# Nanobody substitutions against bacterioferritin

Target, bacterial bacterioferritin: MVQKASSKLTDMLNKAIAREIQVSVQYMWQHVMAKGMNSAEVAEVFEEVAISEMKHAEKIAERIFYFDITPTTKPDPIKVGGTLAEMLEADAKAEEEAIDLYKQIIKQADSEGDSTTRLLFEQILADEEEHHDRFTTLLGK

Starting nanobody, numbered sequentially rather than by an antibody scheme: EVQLVESGGGLVQAGESLRLSCAASGSISNAYAVGWYRQPPGKQREGVAAITRNDRIEYAESVKGRFAISKANAKNTVYLQMNSLRPEDTAVYYCKVSLRRGSYWGQGTQVTVSS

The two are predicted to dock like this:
């Protein structure tokens, strides 16, 4: 039997896509805007994580399209600018919010017997916890 | 793990030049950043110059126009050309390589600039 998804799950997948589009642009812009001796390493971390987030958006979009749902193209609000510390704080918070959302998606997918969506988000969640650890480490936390 | 060994430090008079080298035991071509830091007597370590993975170069304001950072990826070596040296440039100079796995520091080389 071909896997199907509830509207609750597909709505959550679109929320995930919107968030992934947001942070991929946010982190890339931060890469561009972070200047000075104190920013050299961190700017390259922003670029690397931005690319990772766009790949997450791709994978989630492919999954929702498998269910015949058009993936959203509307990002969540993009936050750029500020000091390097403010950038890192915003990014760490964005990762915390994603971690919470993705844990909910994993639980919902499991309740629907959707093993493929569950596995996908377990893999993405591991990446988001790594991103969170990198941003908080760079903040000195 | 990457080991870093600085060389080229010494005692010089104000206005003279020194060239520091930092030899890495492994590849630095994919490092997020390679750079030089210094610790003046009785002060905290401060950044001097860095080259990012995308070849963007950053300098501390106090050294712009006098110092030039470069790297030779084929030799796994980072250089710092220090011209027009001043007594306030006196410090232990450290090489740093920032990799995905972590940052690595050299043992430092002393630069002393007499008036």
């Amino acid at each position: 039997m071909v896997q199907k998804a509830s509207s609750k799950l597909t709505d959550m997948l679109n929320k995930a896509i919107a968030r992934e589009i947001q942070v991929s642009v946010q982190y890339m812009w931060q890469h561009v805007m972070a200047k000075g001796m104190n920013s050299a390493e961190v700017a390259e971390v922003f670029e690397e994580v931005a690319i990772s987030e766009m790949k997450h958006a791709e994978k989630i979009a492919e999954r929702i399209f498998y269910f015949d749902i058009t993936p959203t193209t509307k990002p969540d609000p993009i936050k750029v600018g500020g000091t390097l510390a403010e950038m890192l704080e915003a990014d760490a918070k964005a990762e915390e919010e994603a971690i919470d959302l993705y844990k909910q998606i994993i639980k919902q997918a499991d309740s629907e017997g959707d093993s493929t969506t569950r596995l996908l988000f377990e893999q993405i969640l591991a990446d988001e916890e790594e991103h969170h650890d990198r941003f908080t480490t760079l903040l000195g936390k | 793990e990457v080991q870093l060994v600085e060389s080229g430090g010494g005692l010089v008079q104000a206005g003279e030049s020194l060239r520091l080298s930092c030899a890495a035991s492994g590849s630095i071509s994919n490092a997020y950043a390679v750079g030089w830091y210094r610790q003046p007597p009785g002060k905290q370590r401060e950044g001097v110059a860095a080259i990012t993975r995308n070849d963007r170069i950053e300098y501390a304001e106090s050294v712009k126009g006098r110092f030039a950072i470069s790297k030779a990826n084929a030799k796994n070596t980072v250089y710092l050309q220090m011209n027009s040296l001043r007594p306030e440039d006196t410090a232990v100079y450290y090489c740093k390589v920032s990799l995905r796995r972590g940052s690595y520091w050299g043992q430092g080389t002393q630069v002393t600039v007499s008036s």

Every structure and binding outcome here comes from prediction, and none is measured.

## R56->K

Problem: The binder's R56, in CDR2, hydrogen-bonds to the backbone of target A34, near the like-charged K35. Is R56->K predicted to bind more strongly or more weakly than the parent sequence?

Solution: More weakly. Lysine only grazes A34. It keeps the charge but probably lacks the reach and hydrogen-bonding geometry of arginine's guanidinium group.

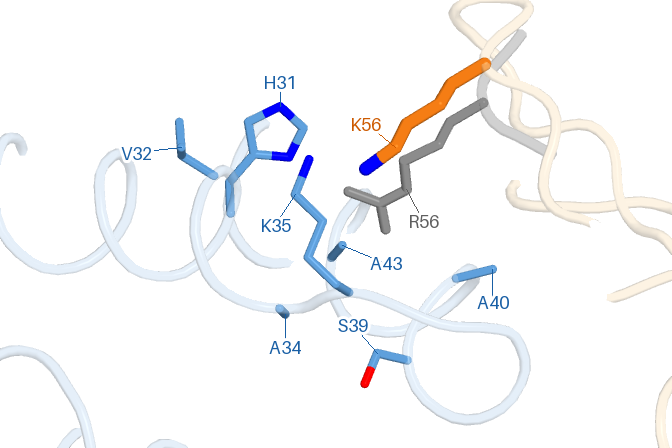
R56->K near target A34 and K35, with the old side chain gray, the new one orange and target residues blue. The close-ups each come from a single predicted structure, whose polar contacts are dashed; some don't hold up in repeat predictions, and the text doesn't count them.

## Y32->L

Problem: In CDR1, Y32 rests against target E41, E44, V45 and E48 and hydrogen-bonds to E48 and R134. Evaluate Y32->L: is it a better, worse or equivalent predicted binder?

Solution: Worse. Leucine contacts only E44. Losing both the broad ring and its hydroxyl likely explains the decline.

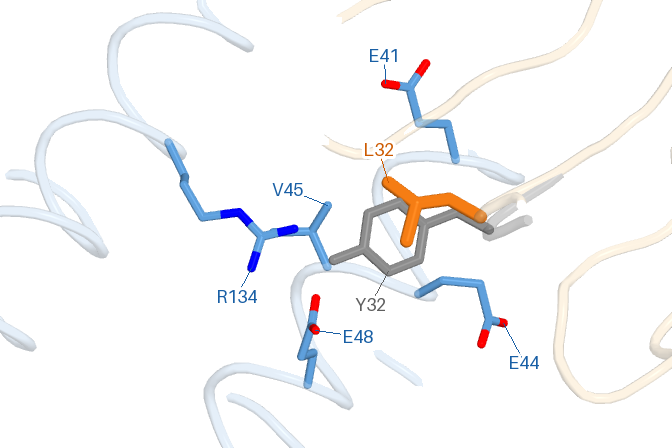
Y32->L with target E41, E44, V45, E48 and R134.

## Y32->W

Problem: Y32->W puts a larger aromatic in place of the tyrosine that bonds to target E48 and R134. Is this mutant predicted to be the better binder?

Solution: No, it is predicted to be far worse, and no reliable bound structure emerges. Aromaticity alone seems insufficient, perhaps because the indole cannot reproduce tyrosine's fit or hydroxyl bonds.

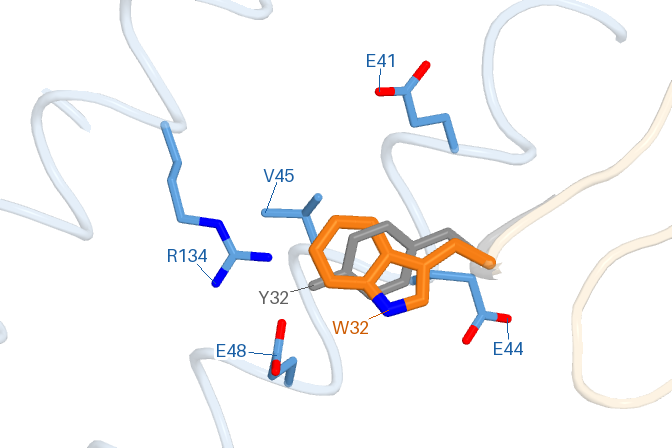
Y32->W with target E41, E44, V45, E48 and R134.

## T52->L

Problem: T52, in CDR2, sits against target A40 and E44. Which word suits the predicted binding of T52->L, stronger or weaker?

Solution: Weaker, by a wide margin. The mutant cannot be placed on the target with confidence. Leucine may be too bulky for a spot so close to the helix.

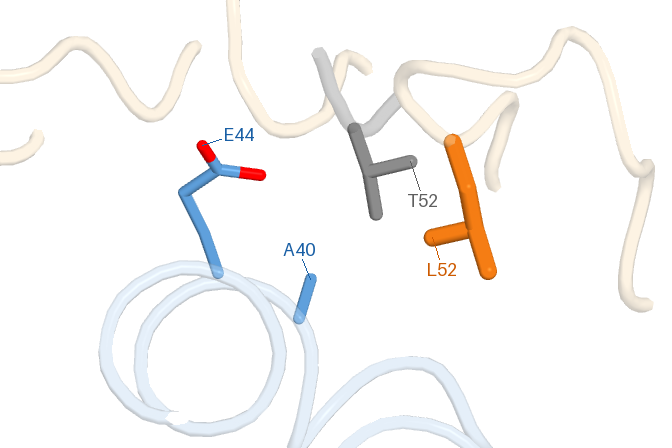
T52->L beside target A40 and E44.

## R56->T

Problem: R56->T puts a short, neutral side chain where arginine bonds to the target's A34 backbone, near K35. Is predicted binding enhanced?

Solution: No, it is greatly diminished, and the binding mode is uncertain. Threonine presumably cannot reach the backbone, which would outweigh any relief of repulsion from K35.

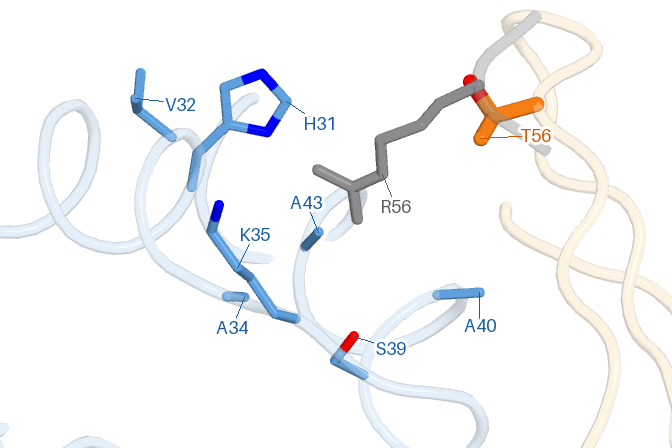
R56->T near target A34 and K35.

## E58->S

Problem: E58, in CDR2, lies on target G36 and M37 and hydrogen-bonds to the G36 backbone. Is E58->S a stronger or weaker predicted binder than the parent sequence?

Solution: Weaker. There is no dependable model of the complex, but serine is plausibly too small to cover this patch.

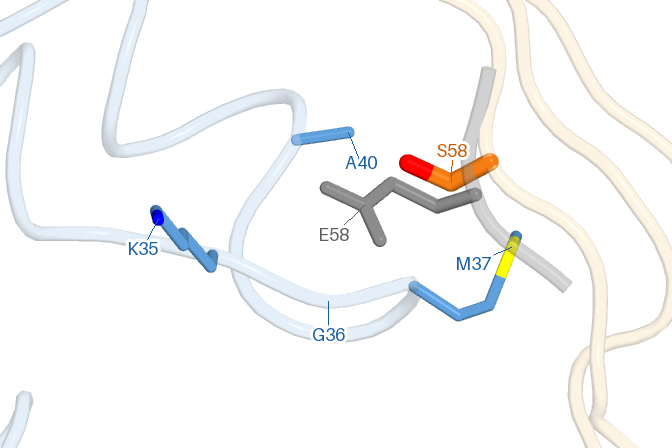
E58->S near target K35, G36 and M37.

## N54->E

Problem: N54, in CDR2, hydrogen-bonds to target E44 and E47. Does N54->E come out as a better, worse or equivalent binder in prediction?

Solution: Worse, with no convincing docked arrangement. The substitution trades a hydrogen-bond donor for a negative charge, which the target's glutamates probably repel.

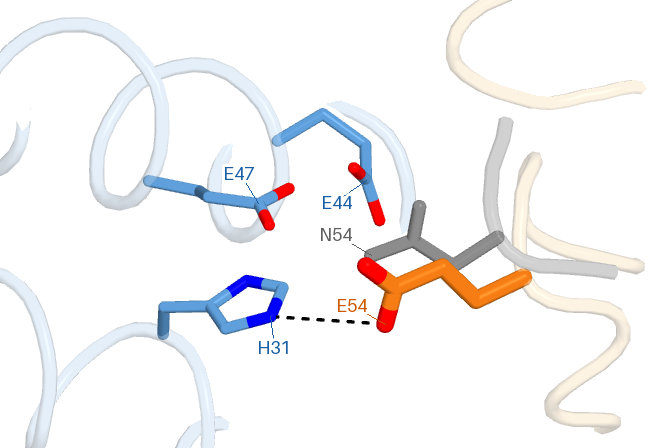
N54->E facing target E44 and E47.

## Y32->N

Problem: Y32->N offers a small polar amide in place of the ring that spans target E41, E44, V45 and E48. Does the prediction favor this mutant?

Solution: No, it fares far worse and has no trustworthy placement. Taken with leucine and tryptophan, this suggests the site needs tyrosine's particular pairing of ring and hydroxyl.

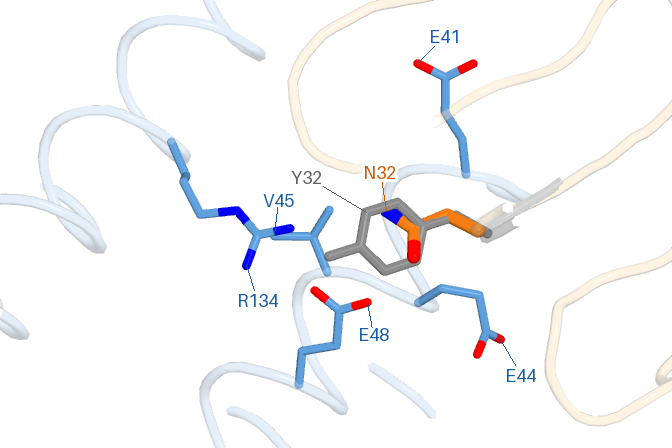
Y32->N with target E41, E44, V45, E48 and R134.

## S103->D

Problem: S103, in CDR3, only brushes target E41. Pick the word for the expected binding of S103->D: stronger or weaker?

Solution: Stronger. Aspartate forms a salt bridge with target K141. That appears to outweigh its closeness to the like-charged E41 and the loss of a hydrogen bond from binder S98 to E41. D103 joins the parent sequence.

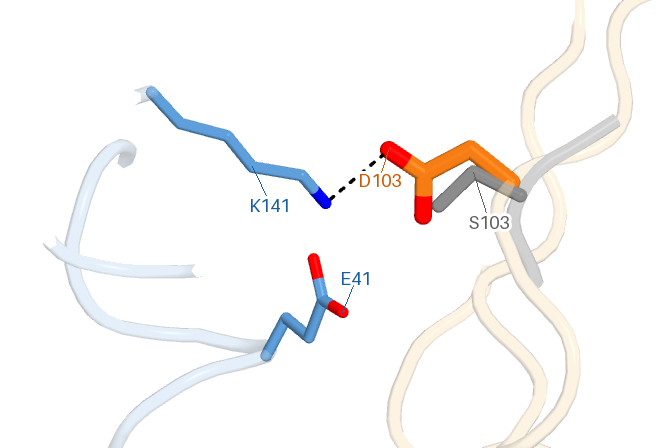
S103->D with target E41 and K141.

## A33->P

Problem: In the updated parent sequence, A33 of CDR1 nestles against target A40. Does A33->P enhance predicted binding?

Solution: No, it sharply diminishes it, and the mutant finds no well-defined position on the target. Proline adds bulk and restricts the backbone, so it may crowd A40 or displace the binder's neighboring Y32.

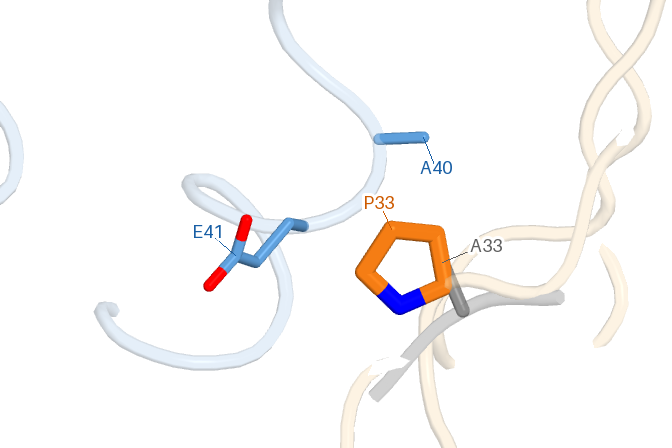
A33->P laid onto the parent sequence's pose, with target A40 and E41.

## N54->S

Problem: N54->S shortens the side chain that hydrogen-bonds to target E44 and E47 while keeping it neutral. Is the mutant expected to bind more strongly or more weakly than the parent sequence?

Solution: More strongly. Serine keeps the bond to E44, though not to E47, and binder R53 gains packing against E44. A smaller donor may let the loop settle more snugly. S54 is carried forward alongside D103.

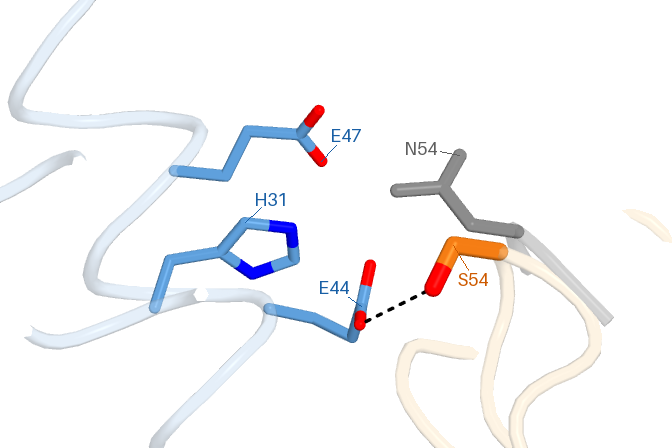
N54->S facing target E44 and E47.

## R53->I

Problem: R53, in CDR2, lies along target E44 and forms a salt bridge with E48. Evaluate the predicted binding of R53->I: better, worse or equivalent?

Solution: Far worse. Isoleucine still touches E44, but the salt bridge is gone. Elsewhere, binder A33 loses contact with A40, and binder R56 comes close to the like-charged K35. This acidic stretch seems to need a positive partner more than a hydrophobic one.

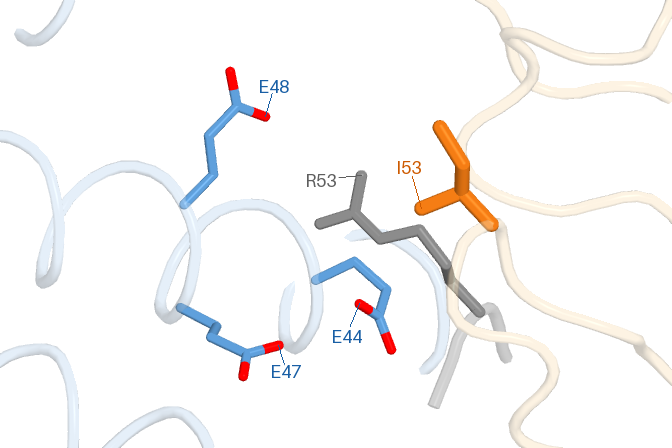
R53->I with target E44, E47 and E48.

## E58->D

Problem: The binder's E58 now contacts target K35, G36 and M37 and still bonds to the G36 backbone. Is E58->D predicted to be the better binder?

Solution: No, it is predicted to be much worse. Aspartate touches only G36 and loses the hydrogen bond. Since the charge is unchanged, shorter reach is the likely cause, as with serine.

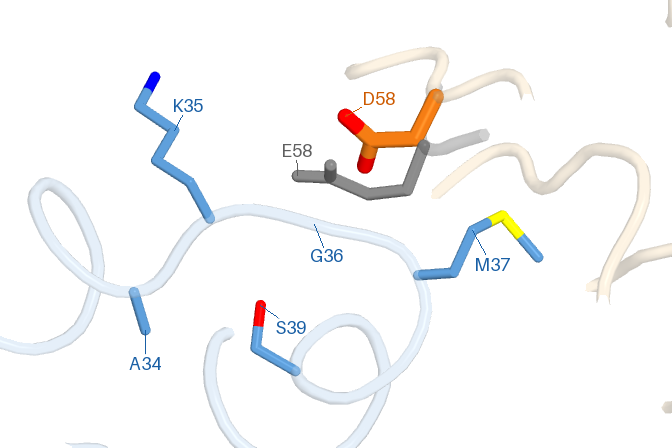
E58->D near target K35, G36 and M37.

## S54->D

Problem: The binder's S54 hydrogen-bonds to target E44. Which describes the modelled binding of S54->D, stronger or weaker?

Solution: Much weaker, and the complex cannot be modelled reliably. Like glutamate at this position, aspartate probably suffers from setting one carboxylate against another.

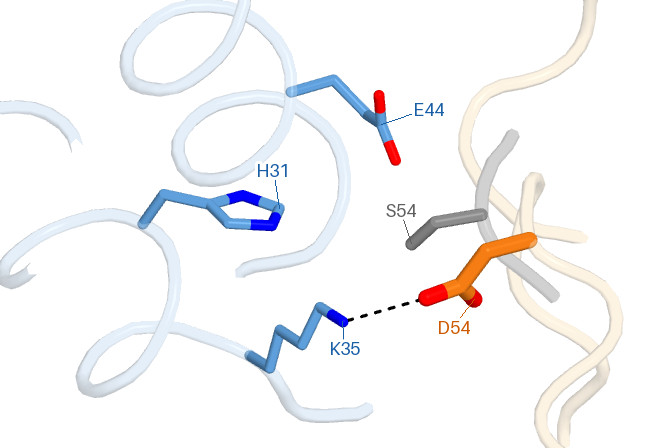
S54->D with target H31, K35 and E44.

## E58->W

Problem: E58->W puts a large aromatic where glutamate touches target K35, G36 and M37 and bonds to the G36 backbone. Is computed binding enhanced?

Solution: Yes. Tryptophan covers the same residues without that hydrogen bond. Binder R56 gains packing on H31 and a salt bridge with E44, while binder T52 loses a hydrogen bond to E44. Coverage of the patch seems to matter more than charge, and the new R56 contacts may also help. W58 enters the parent sequence.

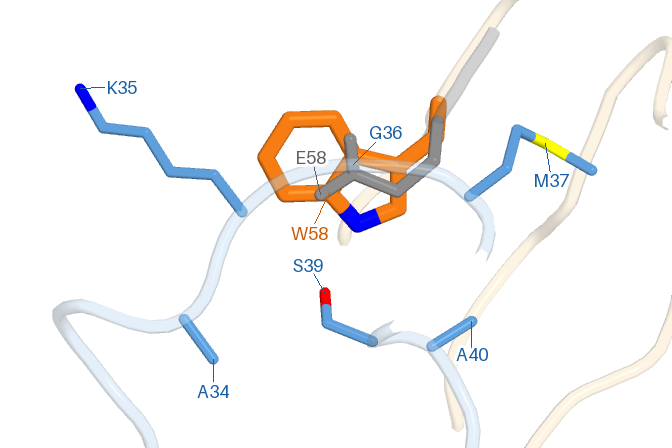
E58->W near target K35, G36 and M37.

## A33->I

Problem: A33->I places a branched hydrophobic side chain where alanine meets target A40. Is it a stronger or weaker predicted binder than the parent sequence?

Solution: Far weaker. Isoleucine still touches A40, so the contacts do not explain the drop. Together with proline, it hints that there is little room here.

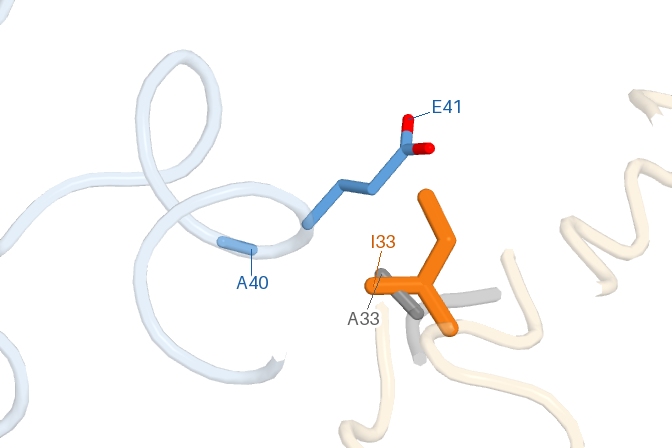
A33->I beside target A40 and E41.

## The resulting design

The best design overall carries N54->S + E58->W + S103->D. It is predicted to bind far better than the starting nanobody, with moderate confidence in the modelled interface.

Final sequence: EVQLVESGGGLVQAGESLRLSCAASGSISNAYAVGWYRQPPGKQREGVAAITRSDRIWYAESVKGRFAISKANAKNTVYLQMNSLRPEDTAVYYCKVSLRRGDYWGQGTQVTVSS

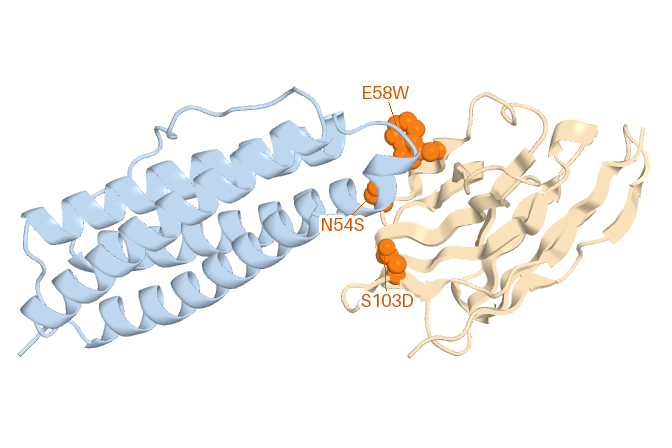
The whole final complex, with the target pale blue, the binder pale orange and the side chains that differ from the start as orange spheres.

## What this target wants from a binder

Along the target's acidic helix from E41 to E48, the predictions favor tyrosine at binder position 32, arginine at 53 and a small, neutral hydrogen-bond donor such as serine at 54. Against A40 they favor compact residues, alanine at 33 and threonine at 52.

At 56 they favor arginine, which in the final model bonds to the target backbone at H31, V32 and A34 and pairs with E44. The K35 to M37 patch suits a broad side chain at 58, with tryptophan the best of those tried, and target K141 suits aspartate at 103. The binder's Y37 and A50 also contact M37, S98 touches E41 and R100 pairs with E130, but these positions are untested.

The predictions disfavor acids at 54, shorter side chains at 56 or 58, added bulk at 33 or 52, isoleucine in place of R53, and every replacement tried for Y32.